# Tuning a nanobody against a nucleotidyl transferase domain

The target is a polymerase nucleotidyl transferase domain-containing protein from the Terrabacteria group, and the binder is a 123-residue nanobody.

Target sequence: MDMEKIREIAVPILQRHGVAKAFVFGSYAKGKQGEDSDIDILIEYAPGARKSLLTHAKLINELREALQKDVDVVTEASLSPYFREKVLRERRAIL

Starting design: EVQLVESGGGVVQPGGSLRLSCAASGFTISKFRLYWYRQAAGIERELIASINKRGYRWYVDSVKGRFTISRDNSENTMYLQMNSLRAEDTGLYYCTADRFYVPRGKFRRDVYWGQGTLVTVSS

Modelled complex:
């Protein structure tokens, strides 16, 4: 699975959930993914988007099923300060 | 037999600290994403912290800066360090282990839950 396929599958789902911006980071962004690698996605919800922990969990599960890969979805505010700078440097836009 | 067992809950004053443990048996946590949830009386269970297989940590805003999730794969255990506790942190705390994988093209998800450990923050 490459970045173009991730974009093709994930973007419609992200848009349905009110996501305005999305980026892949981690091994998939660096081209170093293996068979067991997670797809790591950084998102920004649109202003006024309905968001909660429950809707966030639903988004993750929909992406996991559609991509047939384990997926982790985070927002910039949820990143620890330890990892924030690295994630922002390596991210690649998909939405 | 697959089990997750939480421990370390108890009664503590506001501003205090507790460390929760979640010990796994019957499987190894190394390939799992790990979570802590909490549930206050009359409220739906709330995801509060996650740690992925590489140790990247995520928190909800209400606990960020106060709680730290961690994992020790060699001890097959995860932890939640809770500092600066508040009355609204009172509840039953559950750990979860979650793994998605697709062996030979077949979707499979393993999800395991603990029984919960009670945390009471009261003056």
């Amino acid at each position: 699975m490459d970045m173009e396929k991730i974009r093709e599958i994930a973007v419609p789902i992200l848009q349905r959930h009110g996501v305005a911006k999305a980026f892949v980071f981690g091994s998939y962004a660096k081209g170093k993914q293996g068979e067991d690698s997670d797809i790591d996605i950084l998102i920004e919800y649109a202003p006024g988007a309905r968001k909660s922990l429950l809707t966030h969990a639903k988004l993750i599960n929909e992406l996991r099923e559609a991509l047939q890969k384990d997926v982790d979805v985070v927002t910039e505010a949820s990143l620890s300060p330890y990892f924030r700078e690295k994630v922002l440097r390596e991210r690649r836009a998909i939405l | 037999e697959v089990q997750l067992v939480e421990s370390g809950g108890g009664v503590v004053q506001p501003g205090g600290s507790l460390r929760l443990s979640c010990a796994a048996s019957g499987f190894t946590i190394s390939k799992f994403r790990l979570y802590w949830y909490r549930q206050a009386a009359g409220i739906e269970r709330e995801l509060i912290a996650s740690i992925n297989k590489r140790g990247y940590r995520w928190y909800v805003d209400s606990v960020k800066g106060r709680f730290t999730i961690s994992r020790d794969n060699s001890e097959n255990t995860m932890y939640l360090q809770m500092n600066s506790l508040r009355a609204e942190d009172t509840g039953l705390y559950y750990c979860t282990a979650d793994r998605f994988y697709v062996p030979r093209g077949k979707f499979r998800r393993d999800v395991y839950w603990g029984q919960g450990t009670l945390v009471t923050v009261s003056s």

All structures and outcomes here come from computation, not from measured binding. Residues are numbered sequentially along each chain, without an antibody numbering scheme.

The nanobody starts with all three binding loops on the target. Arg33 in CDR1 forms salt bridges with the target's Asp38, Asp70 and Asp72. In CDR2, Tyr56 rests against target Phe25 and Phe83. In CDR3, Asp98 pairs with target Arg64, while Phe100, Val102 and Phe107 cover a helix end and the following loop.

Each mutant is built on, and compared with, the best design so far, called the parent.

## N52L

Leucine replaces CDR2's Asn52, which grazes target Asp40 and Asp72. Swap in N52L and predicted binding ends up about like the parent's. Leucine packs against Asp72, but probably offers a carboxylate little, and the parent stays.

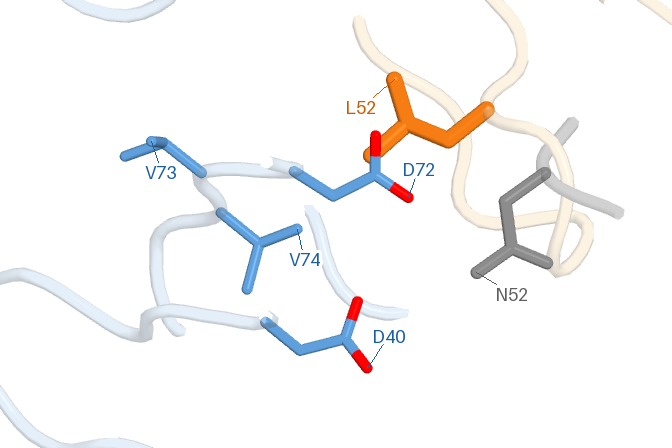
N52L, with the old side chain in gray, the new one in orange and target Asp40, Asp72, Val73 and Val74 in blue. Here and below, any dashes link polar atoms that lie close in one sampled model; some don't hold up in repeat predictions, and the text doesn't count them.

## F100R

The binder's Phe100, lying against target Arg64 and Asp70, becomes arginine. The resulting complex is likely looser than the parent's. No reliable pose emerges, though losing the ring and adding positive charge near Arg64 could both contribute.

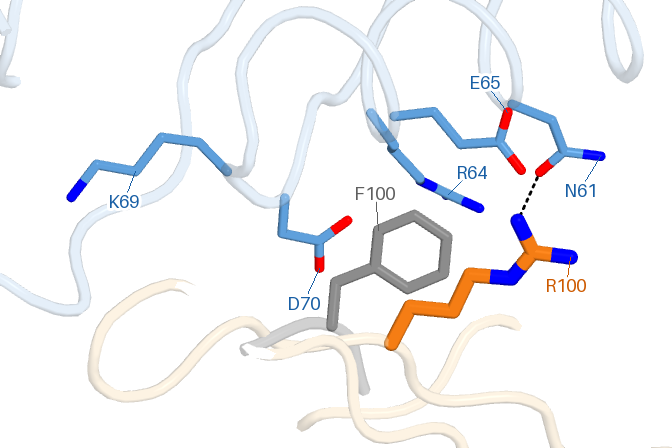
F100R near target Arg64, Glu65 and Asp70.

## G55K

Gly55 in CDR2 only brushes target Phe83. With G55K, the binder is expected to bind about as tightly. Lysine also makes little contact, and although binder Tyr56 gains packing against target Leu79, the mutation is not kept.

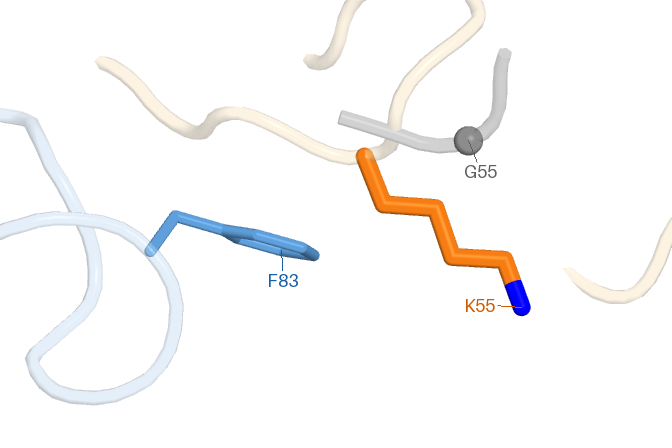
G55K beside target Phe83.

## F107P

Proline takes the place of CDR3's Phe107, which leans on target Glu65 and Gln68. The F107P form is predicted to perform far better than the parent. Proline keeps only the Gln68 contact, and binder Phe100 now reaches that residue too. Proline's restricted backbone may hold the loop in a better-fitting shape. This mutant becomes the parent.

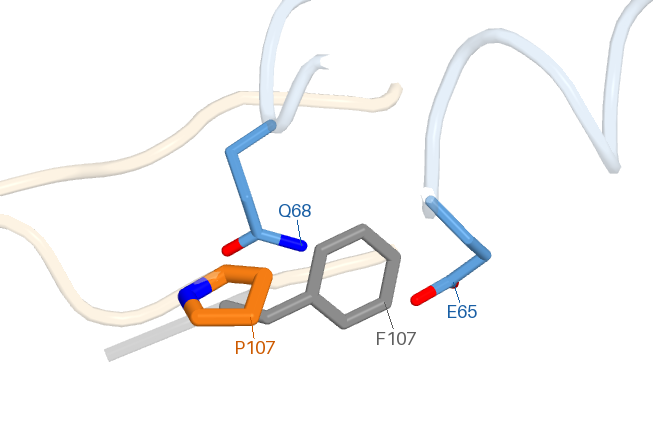
F107P with target Glu65 and Gln68.

## W58Y

In this parent, CDR2's Trp58 touches target Leu53, His56, Thr75 and Ser78. W58Y is expected to leave binding much as it is. Tyrosine covers similar ground and hydrogen bonds to His56 and the Thr75 backbone, apparently an even trade, so the parent stands.

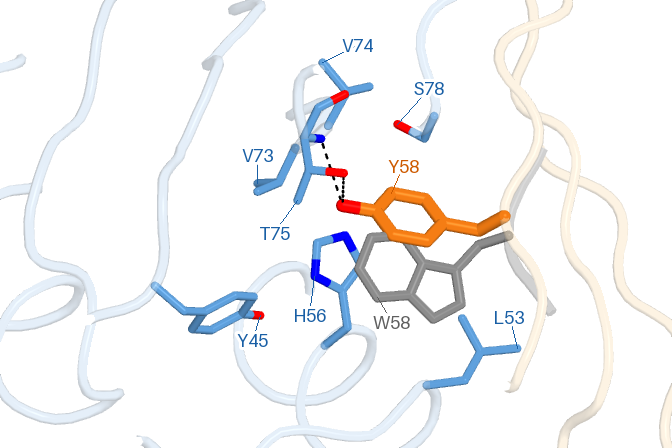
W58Y among target Leu53, His56, Thr75 and Ser78.

## R109Y

CDR3's Arg109 sits close to another positive charge, target Arg64. Swap in R109Y and the model gives a weaker binder. Tyrosine hardly reaches target Asn61 and Arg64, and binder Pro107 loses its contact with target Gln68. A shift in the loop may outweigh any relief from repulsion.

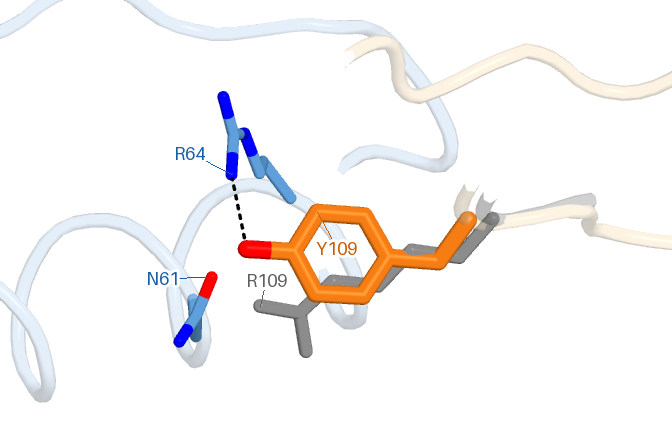
R109Y near target Asn61 and Arg64.

## V102Y

The binder's Val102 rests on target Gln68. The complex bearing V102Y is likely looser than the parent's. Tyrosine touches both Gln68 and neighboring Lys69, but binder Pro107 comes off Gln68, suggesting that the larger ring disturbs the loop's fit.

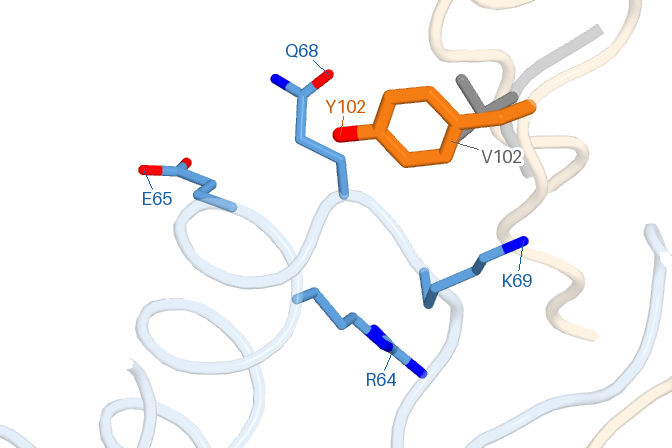
V102Y alongside target Gln68 and Lys69.

## F100N

Asparagine replaces binder Phe100, which now spans target Arg64, Glu65, Gln68, Lys69 and Asp70. With F100N, the binder is expected to bind far less tightly. Its placement is uncertain, but a small amide presumably cannot cover the surface that the ring does.

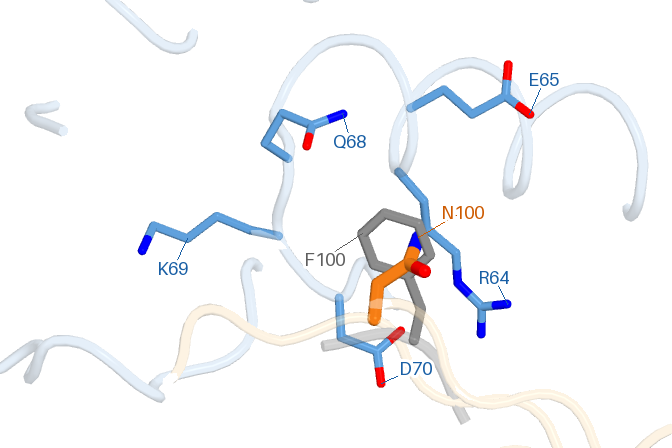
F100N with target Arg64, Glu65, Gln68, Lys69 and Asp70.

## Y59T

Tyr59 in CDR2 just skims target Leu53. The Y59T form performs on a par with the parent in the predictions. Threonine makes no consistent contact, so this position seems peripheral, and tyrosine stays.

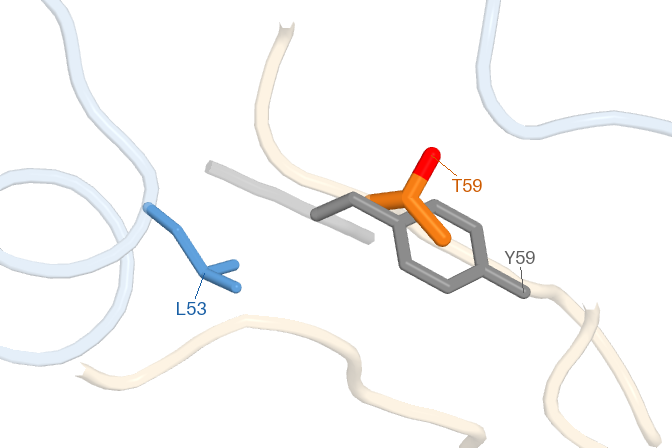
Y59T near target Leu53.

## R33W

In the parent, Arg33 forms a salt bridge with target Asp72 while lying near target Arg64. R33W is expected to weaken binding greatly. The mutant cannot be placed with confidence, plausibly because tryptophan removes the charge pair and adds rigid bulk.

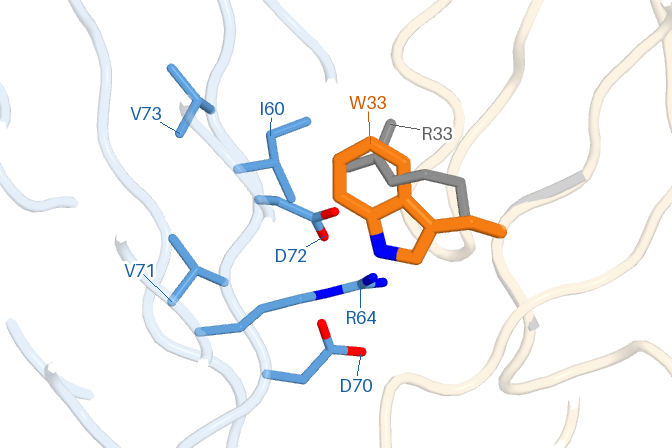
R33W laid onto the parent's pose, with target Ile60, Arg64, Asp70 and Asp72.

## D98W

The binder's Asp98 makes a salt bridge with target Arg64. Swap in D98W and the binder ends up far weaker in the model, with no dependable pose. The acid may be needed to offset Arg64, which lies near the binder's own Arg33 and Arg109.

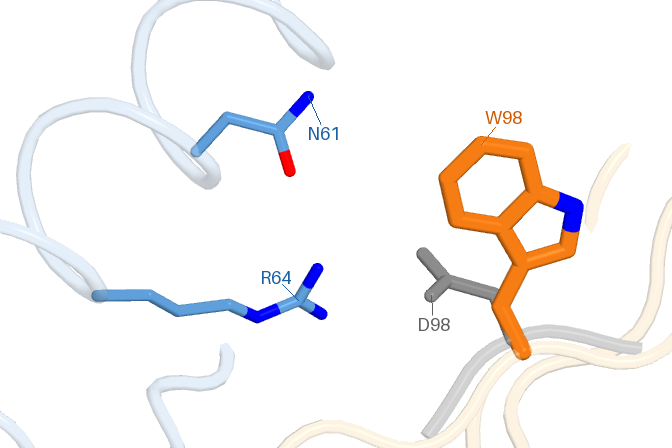
D98W beside target Asn61 and Arg64.

## F100D

Binder Phe100, covering the target's surface from Arg64 to Asp70, becomes aspartate. This complex is likely far looser than the parent's. The pose is unresolved, but aspartate would give up the ring's packing and could repel target Glu65 and Asp70.

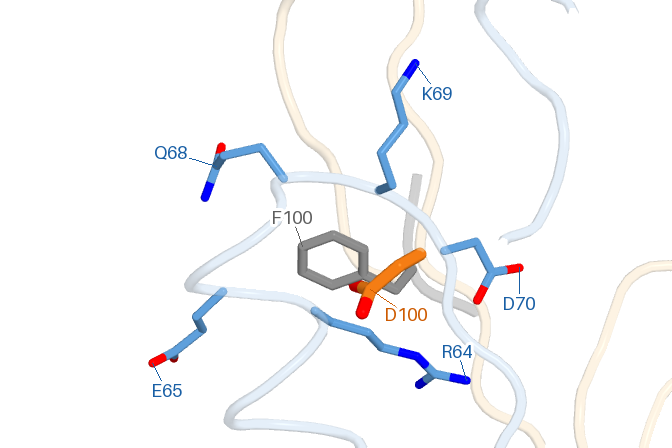
F100D amid target Arg64, Glu65 and Asp70.

## R57A

Arg57 in CDR2 has only a glancing contact with target Ser78. With R57A, the binder is expected to hold on about as tightly. Alanine grazes Ser78 too, suggesting that the long side chain adds little. The parent is unchanged.

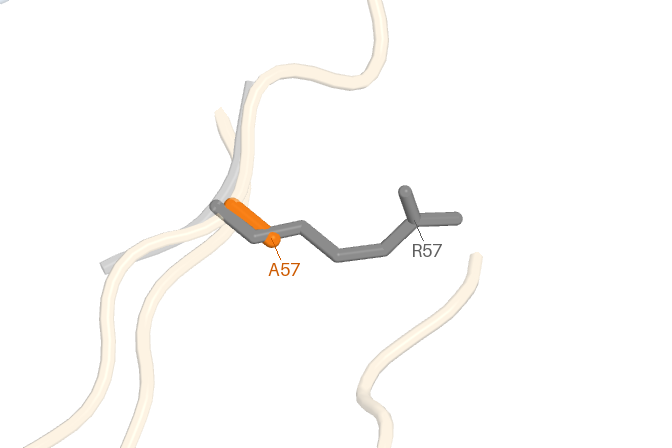
R57A, with no target residue close enough to draw.

## W58A

Alanine replaces binder Trp58, removing the ring that meets target Leu53, His56, Thr75 and Ser78. The W58A form is predicted to perform far better than the parent.

Alanine scarcely reaches Leu53. Elsewhere, binder Arg33 gains packing against target Ile60, and binder Asn52 loses a hydrogen bond to target Asp72. Since tryptophan and tyrosine fare alike, either ring may keep the nanobody from settling into place, though the contacts alone do not explain so large a gain. The parent is now W58A/F107P.

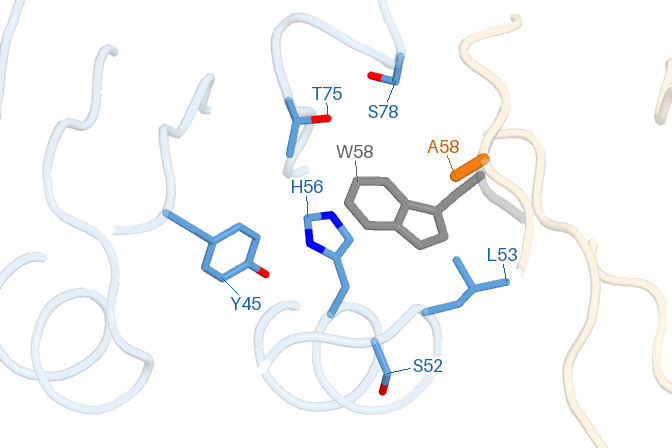
W58A among target Leu53, His56, Thr75 and Ser78.

## N52S

Binder Asn52 now presses against target Asp72 without a hydrogen bond. N52S is expected to improve binding. Serine does hydrogen bond to Asp72, which leucine's side chain cannot do, and its short reach may suit the spacing better than asparagine's. The parent becomes N52S/W58A/F107P.

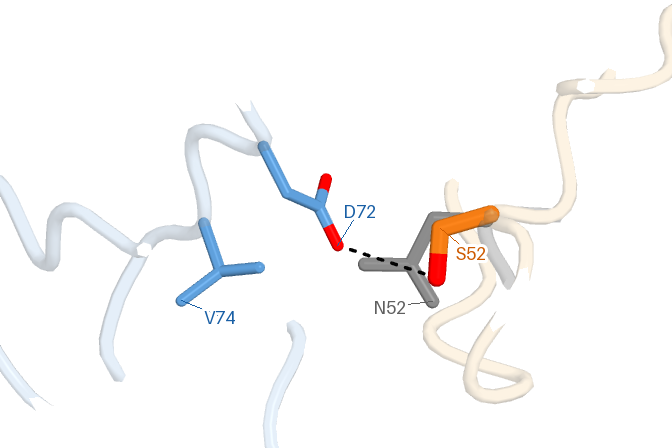
N52S beside target Asp72 and Val74.

## F100I

Isoleucine stands in for binder Phe100, still packed against target Arg64, Glu65, Gln68, Lys69 and Asp70. Make this swap and the predicted result is a far weaker binder. Isoleucine misses Glu65 and Gln68, while binder Val102 and Tyr56 lose target Gln68 and Phe25, respectively. Hydrophobicity alone seems insufficient, and all the substitutions here point to a need for the broad, flat ring.

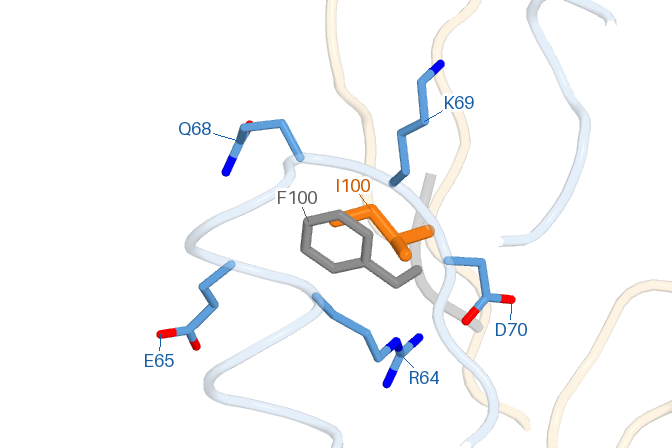
F100I with target Arg64, Glu65, Gln68, Lys69 and Asp70.

## Y56A

Binder Tyr56 lies on a hydrophobic patch of target Phe25, Val74, Leu79 and Phe83. The complex with Y56A is likely about as tight as the parent's. Alanine touches target Val74 and Ser78, and binder Arg57 gains a backbone-to-backbone hydrogen bond with Ser78, perhaps offsetting the lost packing. Tyrosine is retained.

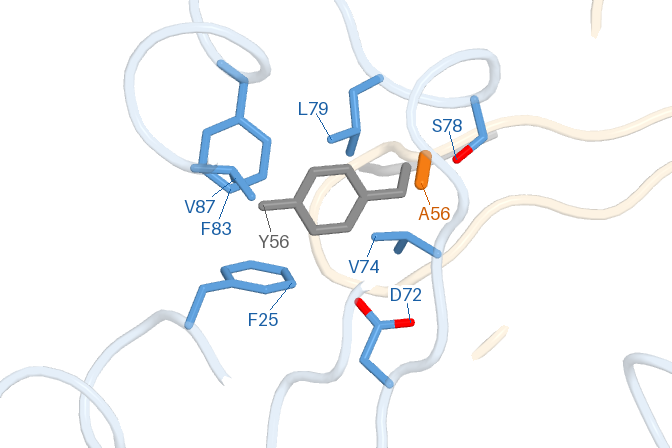
Y56A near target Phe25, Val74, Ser78, Leu79 and Phe83.

## R33I

Binder Arg33 packs against target Ile60 and pairs with target Asp72, close to Arg64. With R33I, the binder is expected to bind less tightly. Isoleucine keeps only the Ile60 contact, which suggests, as R33W does, that the salt bridge matters.

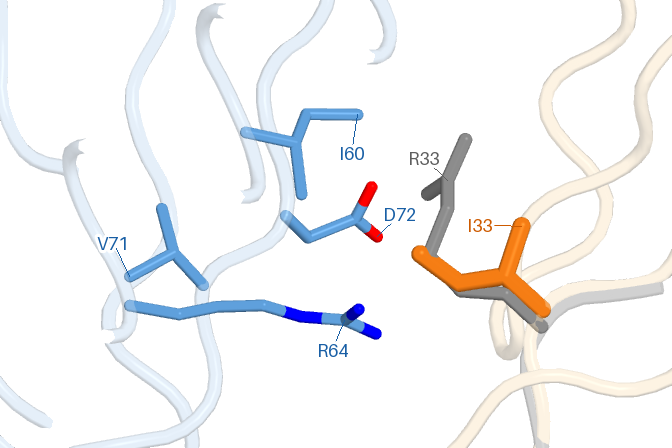
R33I with target Ile60, Arg64 and Asp72.

## N52S/W58A/F107P and what the target wants

The best design overall is N52S/W58A/F107P, predicted to bind far better than the start, with a confidently modelled interface.

Final design: EVQLVESGGGVVQPGGSLRLSCAASGFTISKFRLYWYRQAAGIERELIASISKRGYRAYVDSVKGRFTISRDNSENTMYLQMNSLRAEDTGLYYCTADRFYVPRGKPRRDVYWGQGTLVTVSS

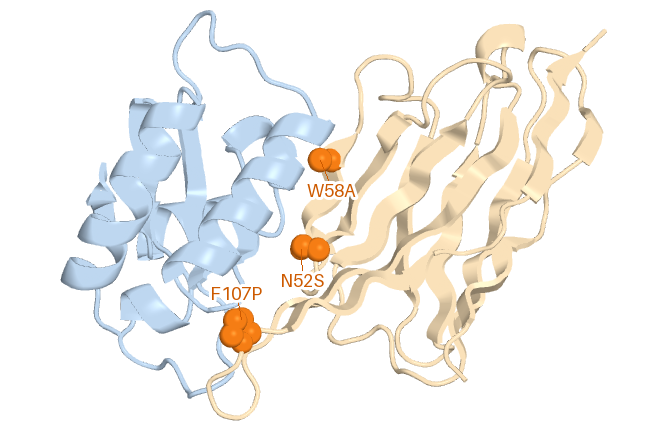
The final complex, with the target in pale blue, the binder in pale orange and the N52S/W58A/F107P side chains as orange spheres.

The predictions favor an aromatic ring supported by matched charges: binder Phe100 across the target's Arg64 to Asp70 stretch, an acid at 98 facing target Arg64, and arginine at 33 facing target Asp72. Binder Lys53 and Arg54 add salt bridges, and framework Leu47 and Val60 cover target Leu53, though no mutant tests these.

Around that core, the models prefer compact binder side chains: a small hydrogen bond donor at 52, alanine at 58, valine at 102 and proline at 107. Positions 55, 56, 57 and 59 tolerate the substitutions tried. The predictions argue against replacing Phe100, breaking the salt bridges at 33 or 98, keeping an aromatic ring at 58, or putting tyrosine at 102 or 109.